# Fitting a minibinder to a plant GDSL esterase/lipase

A phenylalanine juts from a strand near the start of the target chain, in a site flanked by helices rich in hydrophobic side chains. The target is a GDSL esterase/lipase from Pentapetalae, possibly one domain of the protein, and the binder has 65 residues. Every structure and binding effect described here is inferred by computation, not observed.

Target sequence: MNGRRFVVANVGPIGCIPYERSINQLKEGKCVDLAENLSTQYNAQLKDLLAELNDNLHGATFVLANVYDLVSEIITNYAKYGFRTASTACCGDGGEYAGIIPCGPISTLCSDRYKHVFWDPNHPSEATNIILAKQLVDGDNTYVSPINLRQLRDL

Starting binder: FRPAPLEELSDDELEEVVLEFLRAYQDGRAASAVVVPDDGEPSIVFFAADGDPDDLAAELRERAR

Predicted complex (target, then binder):
Amino acid sequence: MNGRRFVVANVGPIGCIPYERSINQLKEGKCVDLAENLSTQYNAQLKDLLAELNDNLHGATFVLANVYDLVSEIITNYAKYGFRTASTACCGDGGEYAGIIPCGPISTLCSDRYKHVFWDPNHPSEATNIILAKQLVDGDNTYVSPINLRQLRDL
Amino acid sequence: FRPAPLEELSDDELEEVVLEFLRAYQDGRAASAVVVPDDGEPSIVFFAADGDPDDLAAELRERAR
């Protein structure tokens, strides 16, 4: 009998997006520490919650989609994934990272959107989302636990 | 967002469902995705964790019943 199946995505590294980098005038490679600390504290509580639910609700399976660590890995090691930048938005304006003014019809647009981790001040690019999806479906337990989404489908 | 029943999801369809969830999650629009099988059993429900953890816990327990 197949039980109920749940995927819960945690809070991403919101202190590292181009918007936060721009409005806080951060140096290259820095994130807003307060936002990152709040996110990791929340995500620790979420991880414990899902472990408890998996232990106690035997008719259900809860998978943690660790978007925080996965996006953080791509941001930190962006060149490994074929990106040119993880700090500057492709579409947006203002500040050192094109992160203050939302993407709109008159926005400055980068020439190489597939080389940007971030499409706009707040959102990953399509190239980034494809990497995220592949890792959630087939990745190891670092980014999706206790099983990946292919294993969850196949239960 | 209306994916096919879970047991009918091909490998490519599974990736597309996850991409659609990620886009919605990043826009603050995602709460769940439900795949209804032929017999009416839900297949997979996607959640974006935000807000009060106690409220999320209550929601997840309710849906798991």
């Amino acid at each position: 009998m197949n039980g109920r199946r749940f995927v819960v995505a945690n809070v991403g590294p919101i202190g590292c997006i181009p918007y936060e980098r721009s409005i806080n005038q951060l140096k290259e490679g820095k994130c807003v520490d307060l936002a990152e600390n709040l996110s990791t504290q929340y995500n620790a509580q979420l991880k414990d919650l899902l472990a408890e639910l998996n232990d106690n609700l035997h008719g259900a399976t809860f998978v943690l989609a660790n978007v925080y660590d996965l996006v953080s890995e791509i941001i930190t090691n962006y060149a490994k994934y074929g990106f040119r930048t993880a700090s500057t938005a492709c579409c947006g304006d203002g500040g050192e990272y094109a992160g203050i003014i939302p993407c709109g019809p008159i926005s400055t647009l980068c020439s190489d959107r597939y080389k940007h981790v971030f499409w706009d001040p707040n959102h990953p690019s399509e190239a980034t989302n494809i990497i995220l999806a592949k890792q959630l479906v087939d990745g190891d337990n670092t980014y999706v636990s206790p099983i990946n989404l292919r294993q969850l489908r196949d239960l | 967002f209306r994916p096919a029943p879970l047991e009918e999801l091909s490998d490519d369809e599974l990736e597309e469902v996850v991409l659609e969830f990620l886009r919605a999650y990043q826009d603050g629009r995602a709460a769940s995705a439900v795949v209804v099988p032929d017999d009416g059993e839900p297949s997979i429900v996607f959640f974006a964790a935000d807000g009060d953890p106690d409220d999320l816990a209550a929601e997840l327990r309710e849906r798991a019943r």

Initially, the binder's second strand pairs with the target strand carrying Phe6. Its first helix lies across target Ala133 and Val137, and its second helix covers target Leu49 and Leu53.

Each trial modifies the template, meaning the best design so far. Replaced residues always belong to the binder, and the partners they touch belong to the target.

## 1. E15D/V18F/L19E

In the first helix, Glu15 forms a salt bridge with target Lys134, Val18 nestles among Ala133, Leu136, Val137 and Leu149, and Leu19 covers Asn129, Ile130 and Ala133. Introduced into the template, these replacements produce a large predicted loss in binding.

The binder shifts. Asp15 pairs with Arg150 but approaches the like-charged Asp138, Phe18 leaves Ala133 and Leu136, and Glu19 only grazes the surface. Added bulk and charge probably both disturb this hydrophobic patch.

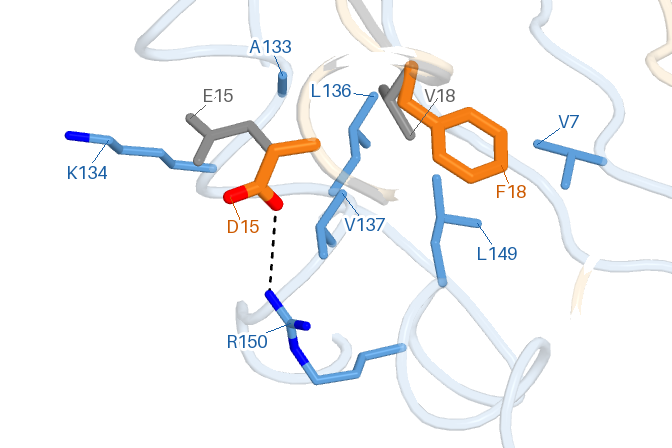
V18F and E15D near target Ala133, Lys134, Val137 and Arg150, with old side chains gray, new ones orange and target residues blue. Dashes in these pictures mark polar contacts in a single prediction; the text follows the consensus of the predictions, so the two can differ.

## 2. Q26N/A49I/D50F

Gln26 contacts target His123, Pro124 and Asn129. In a loop, Ala49 pairs its backbone with Ala9 and touches Tyr42 and Leu46, while Asp50's backbone hydrogen-bonds to Tyr42. The variant is predicted to be less able to bind.

Asn26 keeps the same partners. Ile49 adds contact with Val8, but both loop hydrogen bonds disappear, suggesting that the larger side chains displace the backbone.

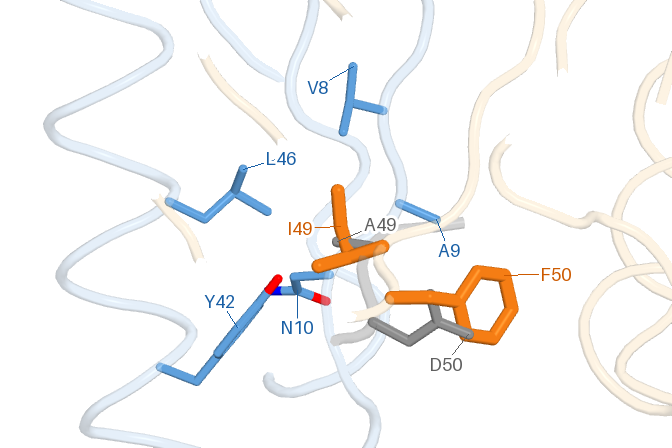
A49I and D50F beside target Val8, Ala9, Tyr42 and Leu46.

## 3. V18A/Y25Q

Val18 fills its hydrophobic patch, while Tyr25, further along the helix, rests on target Ala9 and Val67 and hydrogen-bonds to the backbones of Asn10 and Gly12. In this binder, the pair reduces predicted binding.

Ala18 reaches only Ala133, and Gln25 retains only the Asn10 bond. Both give up nonpolar contact, so either could be responsible.

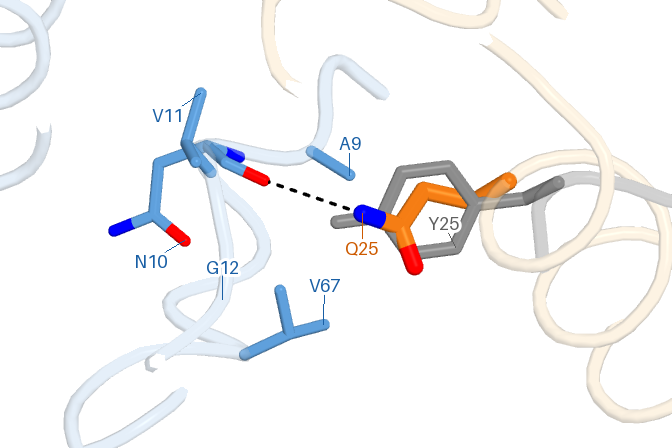
Y25Q beside target Ala9, Asn10, Gly12 and Val67.

## 4. Y25Q/V35L

Tyr25 again starts against target Ala9, Asn10, Gly12 and Val67. Val35, in the first strand, has no steady partner. Y25Q/V35L is expected to improve binding, and it becomes the template.

Gln25 keeps the Asn10 bond. The binder repositions, and Leu35 both touches Val7 and pairs with its backbone, bringing the first strand onto the target's strand edge. That arrangement plausibly explains the gain, although neither replacement is tried alone.

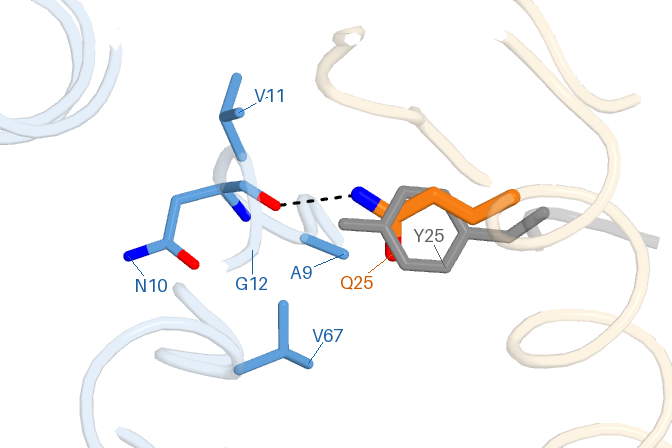
Y25Q with target Ala9, Asn10, Val11, Gly12 and Val67.

## 5. E7P/E15Q/L22V

Glu7, in the opening loop, touches target Arg5. Glu15 pairs with Lys134, and Leu22 lies against Leu132, Ala133 and Leu136. This variant is modelled to bind less tightly than the template.

The pose moves, Pro7 loses contact, and neutral Gln15 touches Lys134 without a salt bridge. Val22 trades Leu136 for Asn129, perhaps because valine is too short to span the patch.

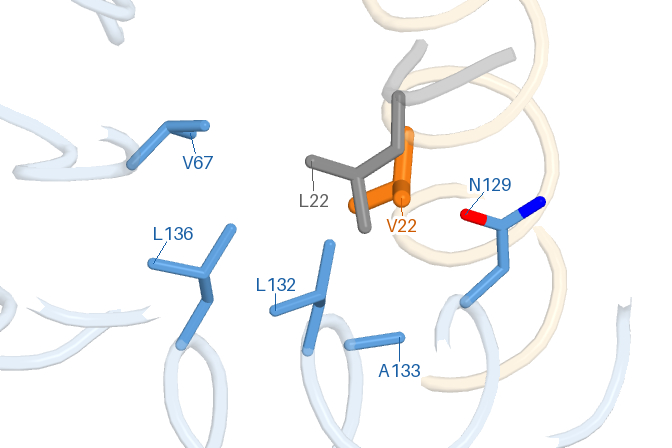
L22V near target Asn129, Leu132, Ala133 and Leu136.

## 6. L35D/P37M/R63D

Leu35 pairs with target Val7, and Pro37, just past the strand, lies along Arg4, Arg5 and Phe6. Arg63, in the second helix, touches Phe6. The backbones of Pro37 and Arg63 both hydrogen-bond to Arg4. For these replacements, the model expects binding to fall sharply.

Asp63 keeps its partners, but Asp35 and Met37 detach as the binder shifts. Aspartate favors strands poorly and is costly to bury, so the strand pairing is the likely casualty.

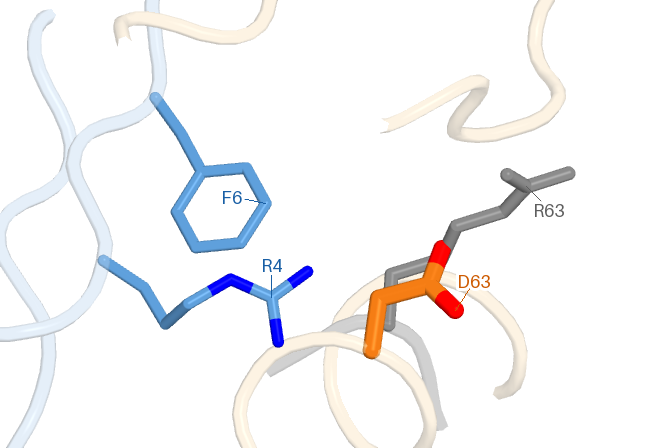
R63D beside target Arg4 and Phe6.

## 7. F21L/Q25Y/R63F

Phe21, in the first helix, covers target Val7 and Ala9. Gln25 bonds to the Asn10 backbone, and Arg63 contacts Arg4 and Phe6. Together, the replacements produce a large loss in computed binding.

Leu21 merely brushes Val7, and Phe63 loses the Arg4 bond. Tyr25 keeps the Asn10 bond without recovering its original nonpolar contacts, so its ring may fit this pose less well.

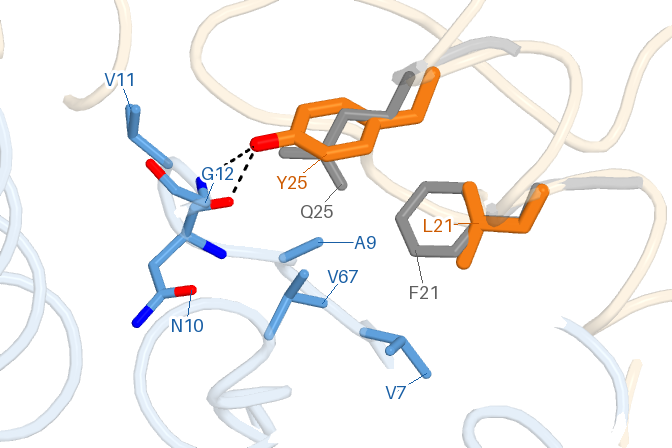
Q25Y and F21L near target Val7, Ala9, Asn10 and Val67.

## 8. S32Y/R63V

Ser32, in the first strand, sits against target Asn10 and hydrogen-bonds to Tyr42. Arg63 contacts Arg4 and Phe6. The S32Y/R63V variant is predicted to be much less able to bind.

Val63 retains both partners, whereas Tyr32 now lies against Phe6 and Val8, and binder Ala31 pairs with target Ala9. A ring probably cannot fit serine's niche, pushing the strand out of register.

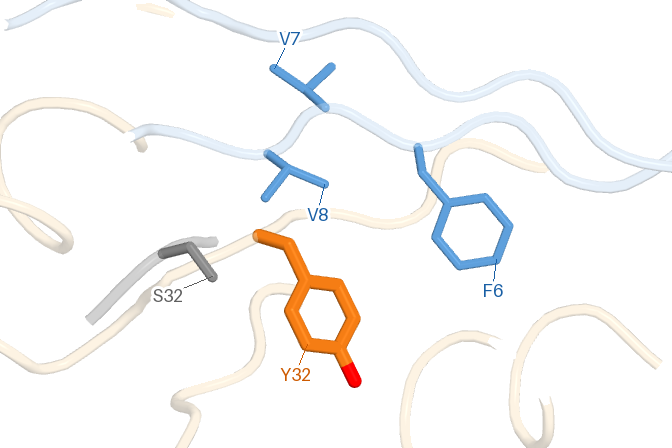
S32Y near target Phe6, Val7 and Val8, with the old binder superimposed on the new pose.

## 9. E7K/L14I/R23H

Glu7 touches target Arg5. In the first helix, Leu14 meets Val137, Arg150 and Arg153, and Arg23 grazes Asn129. These replacements reduce modelled binding.

Ile14 adds Leu149, and His23 hydrogen-bonds to Glu126 and Asn129. However, Lys7 loses contact, and binder Pro37 lets go of target Arg4 and Arg5. A positive charge near these arginines may cost more than the new contacts return.

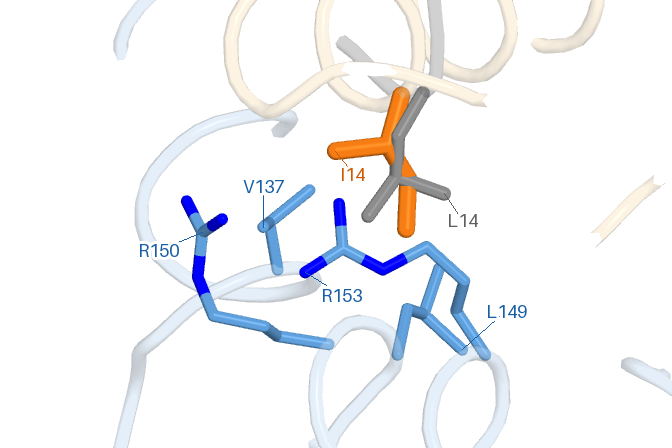
L14I among target Val137, Leu149, Arg150 and Arg153.

## 10. F21K/Q26L

Phe21 covers target Val7 and Ala9, while Gln26 touches Pro124 and hydrogen-bonds to His123 and Asn129. F21K/Q26L is expected to weaken binding greatly.

No reliable placement of the binder emerges, so the new contacts are unknown. On chemical grounds, lysine would put charge on a nonpolar surface, and leucine's side chain cannot hydrogen-bond to Asn129.

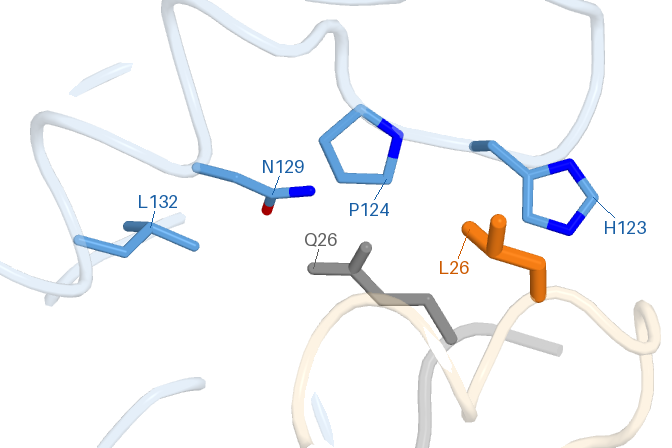
Q26L near target His123, Pro124 and Asn129, with the variant superimposed on the template's pose.

## 11. S10D/L35V/P53A

Ser10, in the opening loop, bonds through its backbone to target Arg153. Leu35 pairs with Val7, and Pro53, in the second helix, skims Gln45. This variant is predicted to bind far less tightly than the template.

Ala53 reaches Tyr42, but Asp10 scarcely meets Arg153. Val35 detaches, and binder Ser32 loses target Asn10 and Tyr42. This fits the idea that leucine helps seat the first strand.

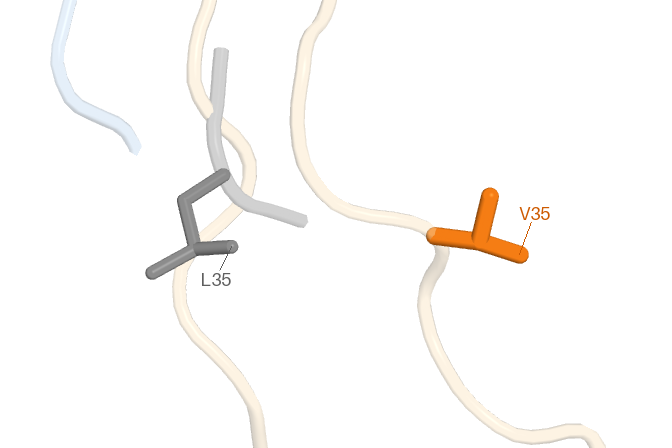
L35V, with the old binder superimposed on the new pose and no target residue near enough to draw.

## 12. L9F/L19F/P53L

Leu9's backbone, in the opening loop, bonds to target Arg153. Leu19 touches Asn129 and Ala133, and Pro53 skims Gln45. For this set, the model expects binding to fall.

Leu53 gains Tyr42, Leu46 and Leu49, while Phe19 exchanges Ala133 for Glu126 and Ile130. The binder shifts, and Phe9 and its loop lose contacts. The added bulk seems to move the binder more than it secures it.

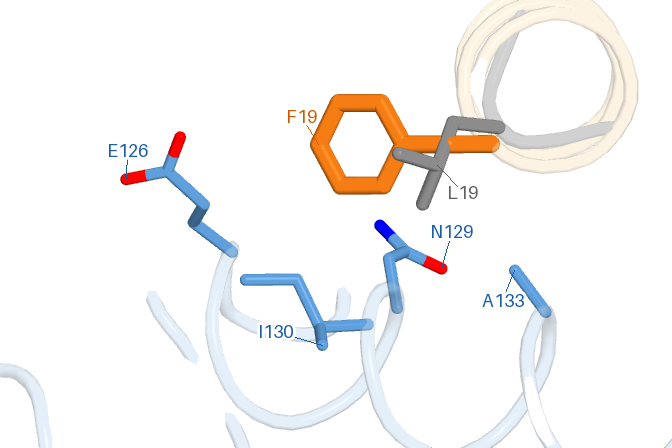
L19F near target Glu126, Asn129, Ile130 and Ala133.

## 13. R61F/R63S

In the second helix, Arg61 forms a salt bridge with target Glu52 and leans on Leu53, while Arg63 contacts Arg4 and Phe6. Introduced into the template, the pair produces a predicted loss in binding.

Phe61 touches only Leu57, and Ser63 only Phe6. With the other contacts holding, the missing salt bridge and Arg4 hydrogen bond are reasonable suspects.

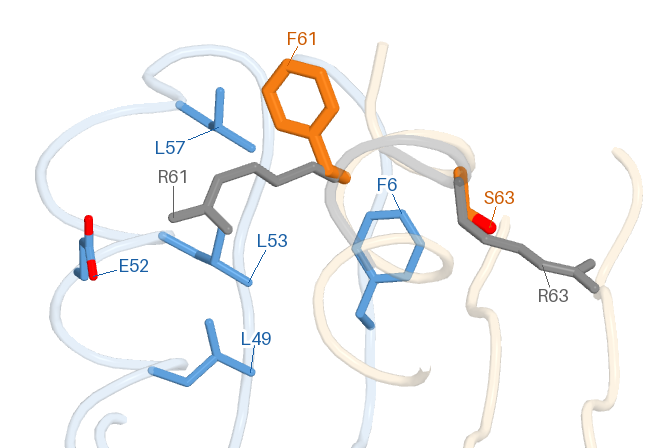
R61F and R63S near target Phe6, Glu52, Leu53 and Leu57.

## 14. L9M/F21L/A30G

Leu9's backbone bonds to target Arg153, Phe21 covers Val7 and Ala9, and Ala30, in the loop before the first strand, brushes Val11 and Ile14. The variant is predicted to be better able to bind, and it becomes the template.

All three positions keep their partners. Nearby, binder Gln25 gains target Ala9 and Val67, and binder Val36 gains Phe6. A smaller Leu21 or flexible Gly30 may allow closer seating. F21L also appears in trial 7, so its value may depend on the accompanying residues.

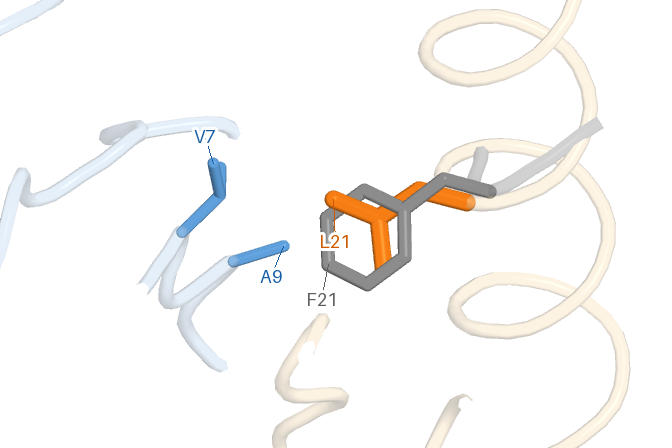
F21L against target Val7 and Ala9.

## 15. V18A/P37L/L56V

Val18 touches target Ala133, Val137 and Leu149, and Pro37 lies along Arg4, Arg5 and Phe6. Leu56, in the second helix, meets Tyr42 and Leu49. In this binder, the combination sharply reduces computed binding.

Ala18 keeps only Ala133, and Val56 makes just glancing contact. Leu37 pairs with the Arg5 backbone but abandons Arg4 and Phe6. Thinner packing at three separate places probably adds up.

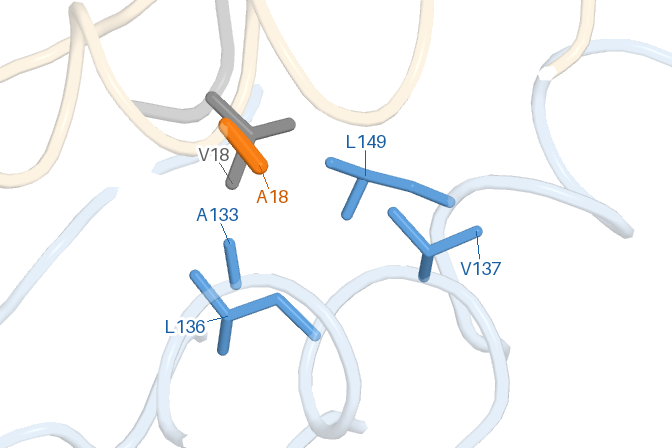
V18A beside target Ala133, Leu136, Val137 and Leu149.

## 16. V18A/D27R/V36I

Val18 occupies the same patch, Asp27 at the end of the first helix hydrogen-bonds to target His123, and Val36 in the first strand touches Phe6. These replacements are expected to weaken binding greatly.

Ala18 touches Ala133 and Leu136 but misses Val137 and Leu149. Arg27 has no steady partner, and Ile36 trades Phe6 for the Arg5 backbone. Since binder Ser32 also loses its bond to target Tyr42, the strand may have slipped.

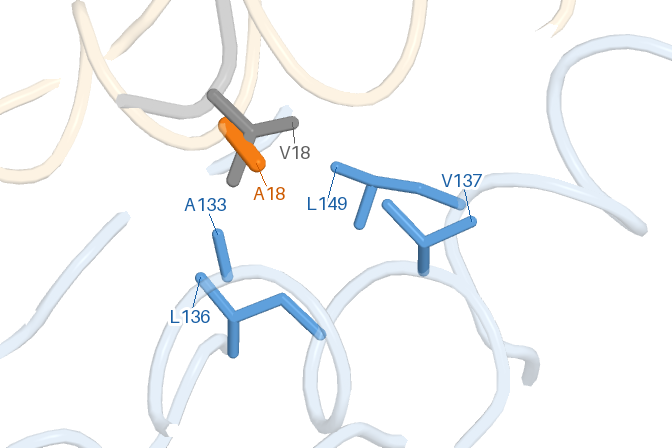
V18A near target Ala133, Leu136, Val137 and Leu149.

## 17. R29P/V36I

Arg29, in the loop after the first helix, rests on target Asn122, and Val36 touches Phe6. This variant is modelled to bind less tightly than the template.

Ile36 keeps Phe6, while Pro29 leaves Asn122 and grazes Ile14. Binder Leu21 and Gln25 both lose target Ala9, possibly because proline's rigid backbone repositions the helix end.

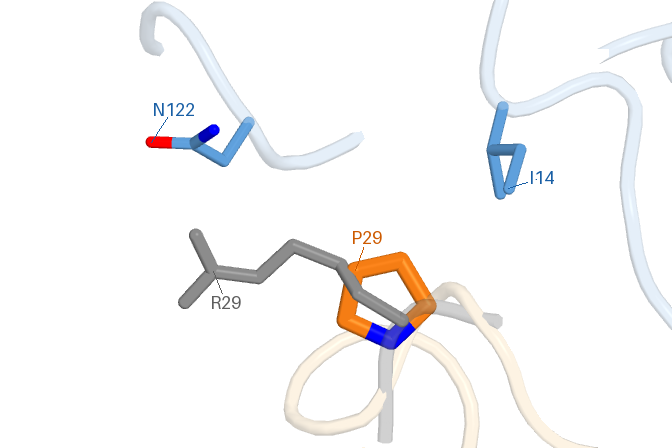
R29P near target Ile14 and Asn122.

## 18. V36I/D52G

Val36 touches target Phe6, and Asp52, just before the second helix, has no steady partner. For V36I/D52G, the model expects binding to fall.

Ile36 still meets Phe6, and Gly52 brushes Tyr42 and Gln45. Binder Leu56 loses target Leu49. Glycine might loosen the start of the helix, but the contacts offer no clear explanation.

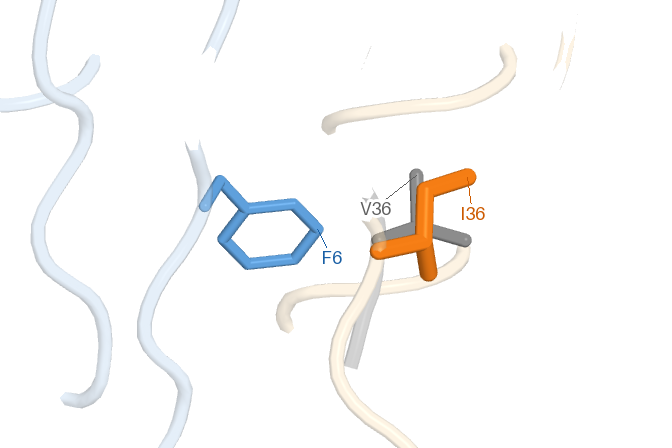
V36I against target Phe6.

## 19. V36I/P37L

Val36 touches target Phe6, while Pro37 covers Arg4, Arg5 and Phe6 and bonds through its backbone to Arg4. Together, the replacements produce a large predicted loss in binding.

Ile36 keeps Phe6, but Leu37 retains none of proline's packing and instead pairs with the Arg5 backbone. All three variants that remove this proline fare much worse, suggesting that its ring shapes the strand's exit, though it is never replaced alone.

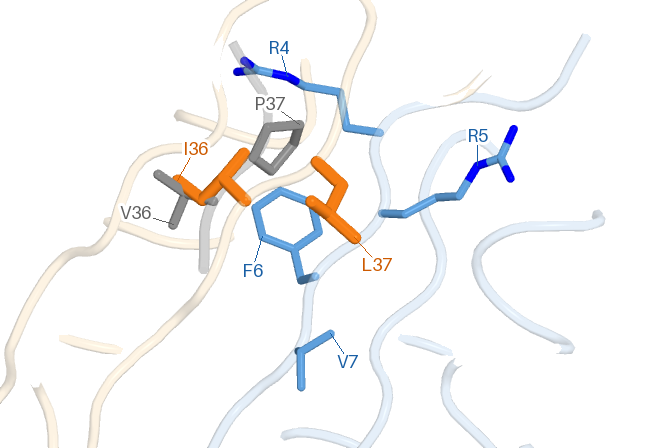
P37L and V36I along target Arg4, Arg5, Phe6 and Val7.

## What the target asks of a binder

The best design comes from trial 14 and carries L9M/F21L/Y25Q/A30G/V35L. Its modelled interface is confident, and its predicted binding is far better than that of the starting design.

Final binder: FRPAPLEEMSDDELEEVVLELLRAQQDGRGASAVLVPDDGEPSIVFFAADGDPDDLAAELRERAR

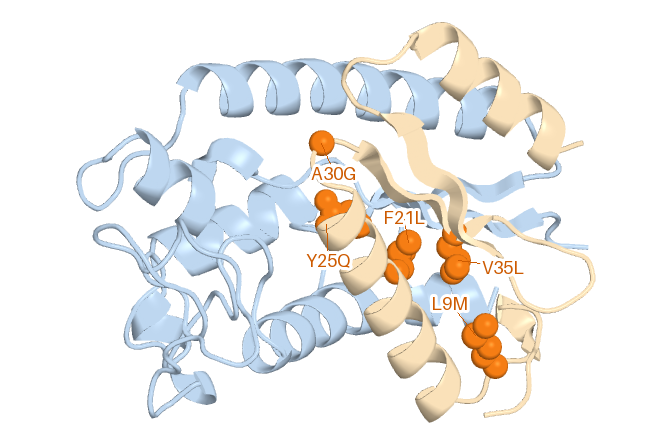
The final complex, with the target pale blue, the binder pale orange and side chains that differ from the start as orange spheres.

Because every trial combines replacements, preferences at single positions remain inferences. The predictions favor a binder strand paired with target Val7 and Ala9. It has a small, polar Ser32 beside target Tyr42, a hydrophobic Leu35 against target Val7, and Val36 and Pro37 against target Phe6.

On the binder's helices, they favor medium-sized aliphatic side chains: Val18, Leu19 and Leu22 around target Ala133, Leu21 over target Val7 and Ala9, and Leu56 against target Leu49. Polar residues complete the fit, with binder Gln25, Gln26, Asp27 and Arg61 meeting target Asn10, Asn129, His123 and Glu52, respectively. Binder Arg63 lies by target Arg4 and Phe6.

The predictions disfavor charges on the hydrophobic contacts, aromatic rings at binder positions 18 and 32, alanine at 18, isoleucine at 36 and loss of Pro37. Above all, they disfavor extra local contacts that come at the expense of the strand pairing.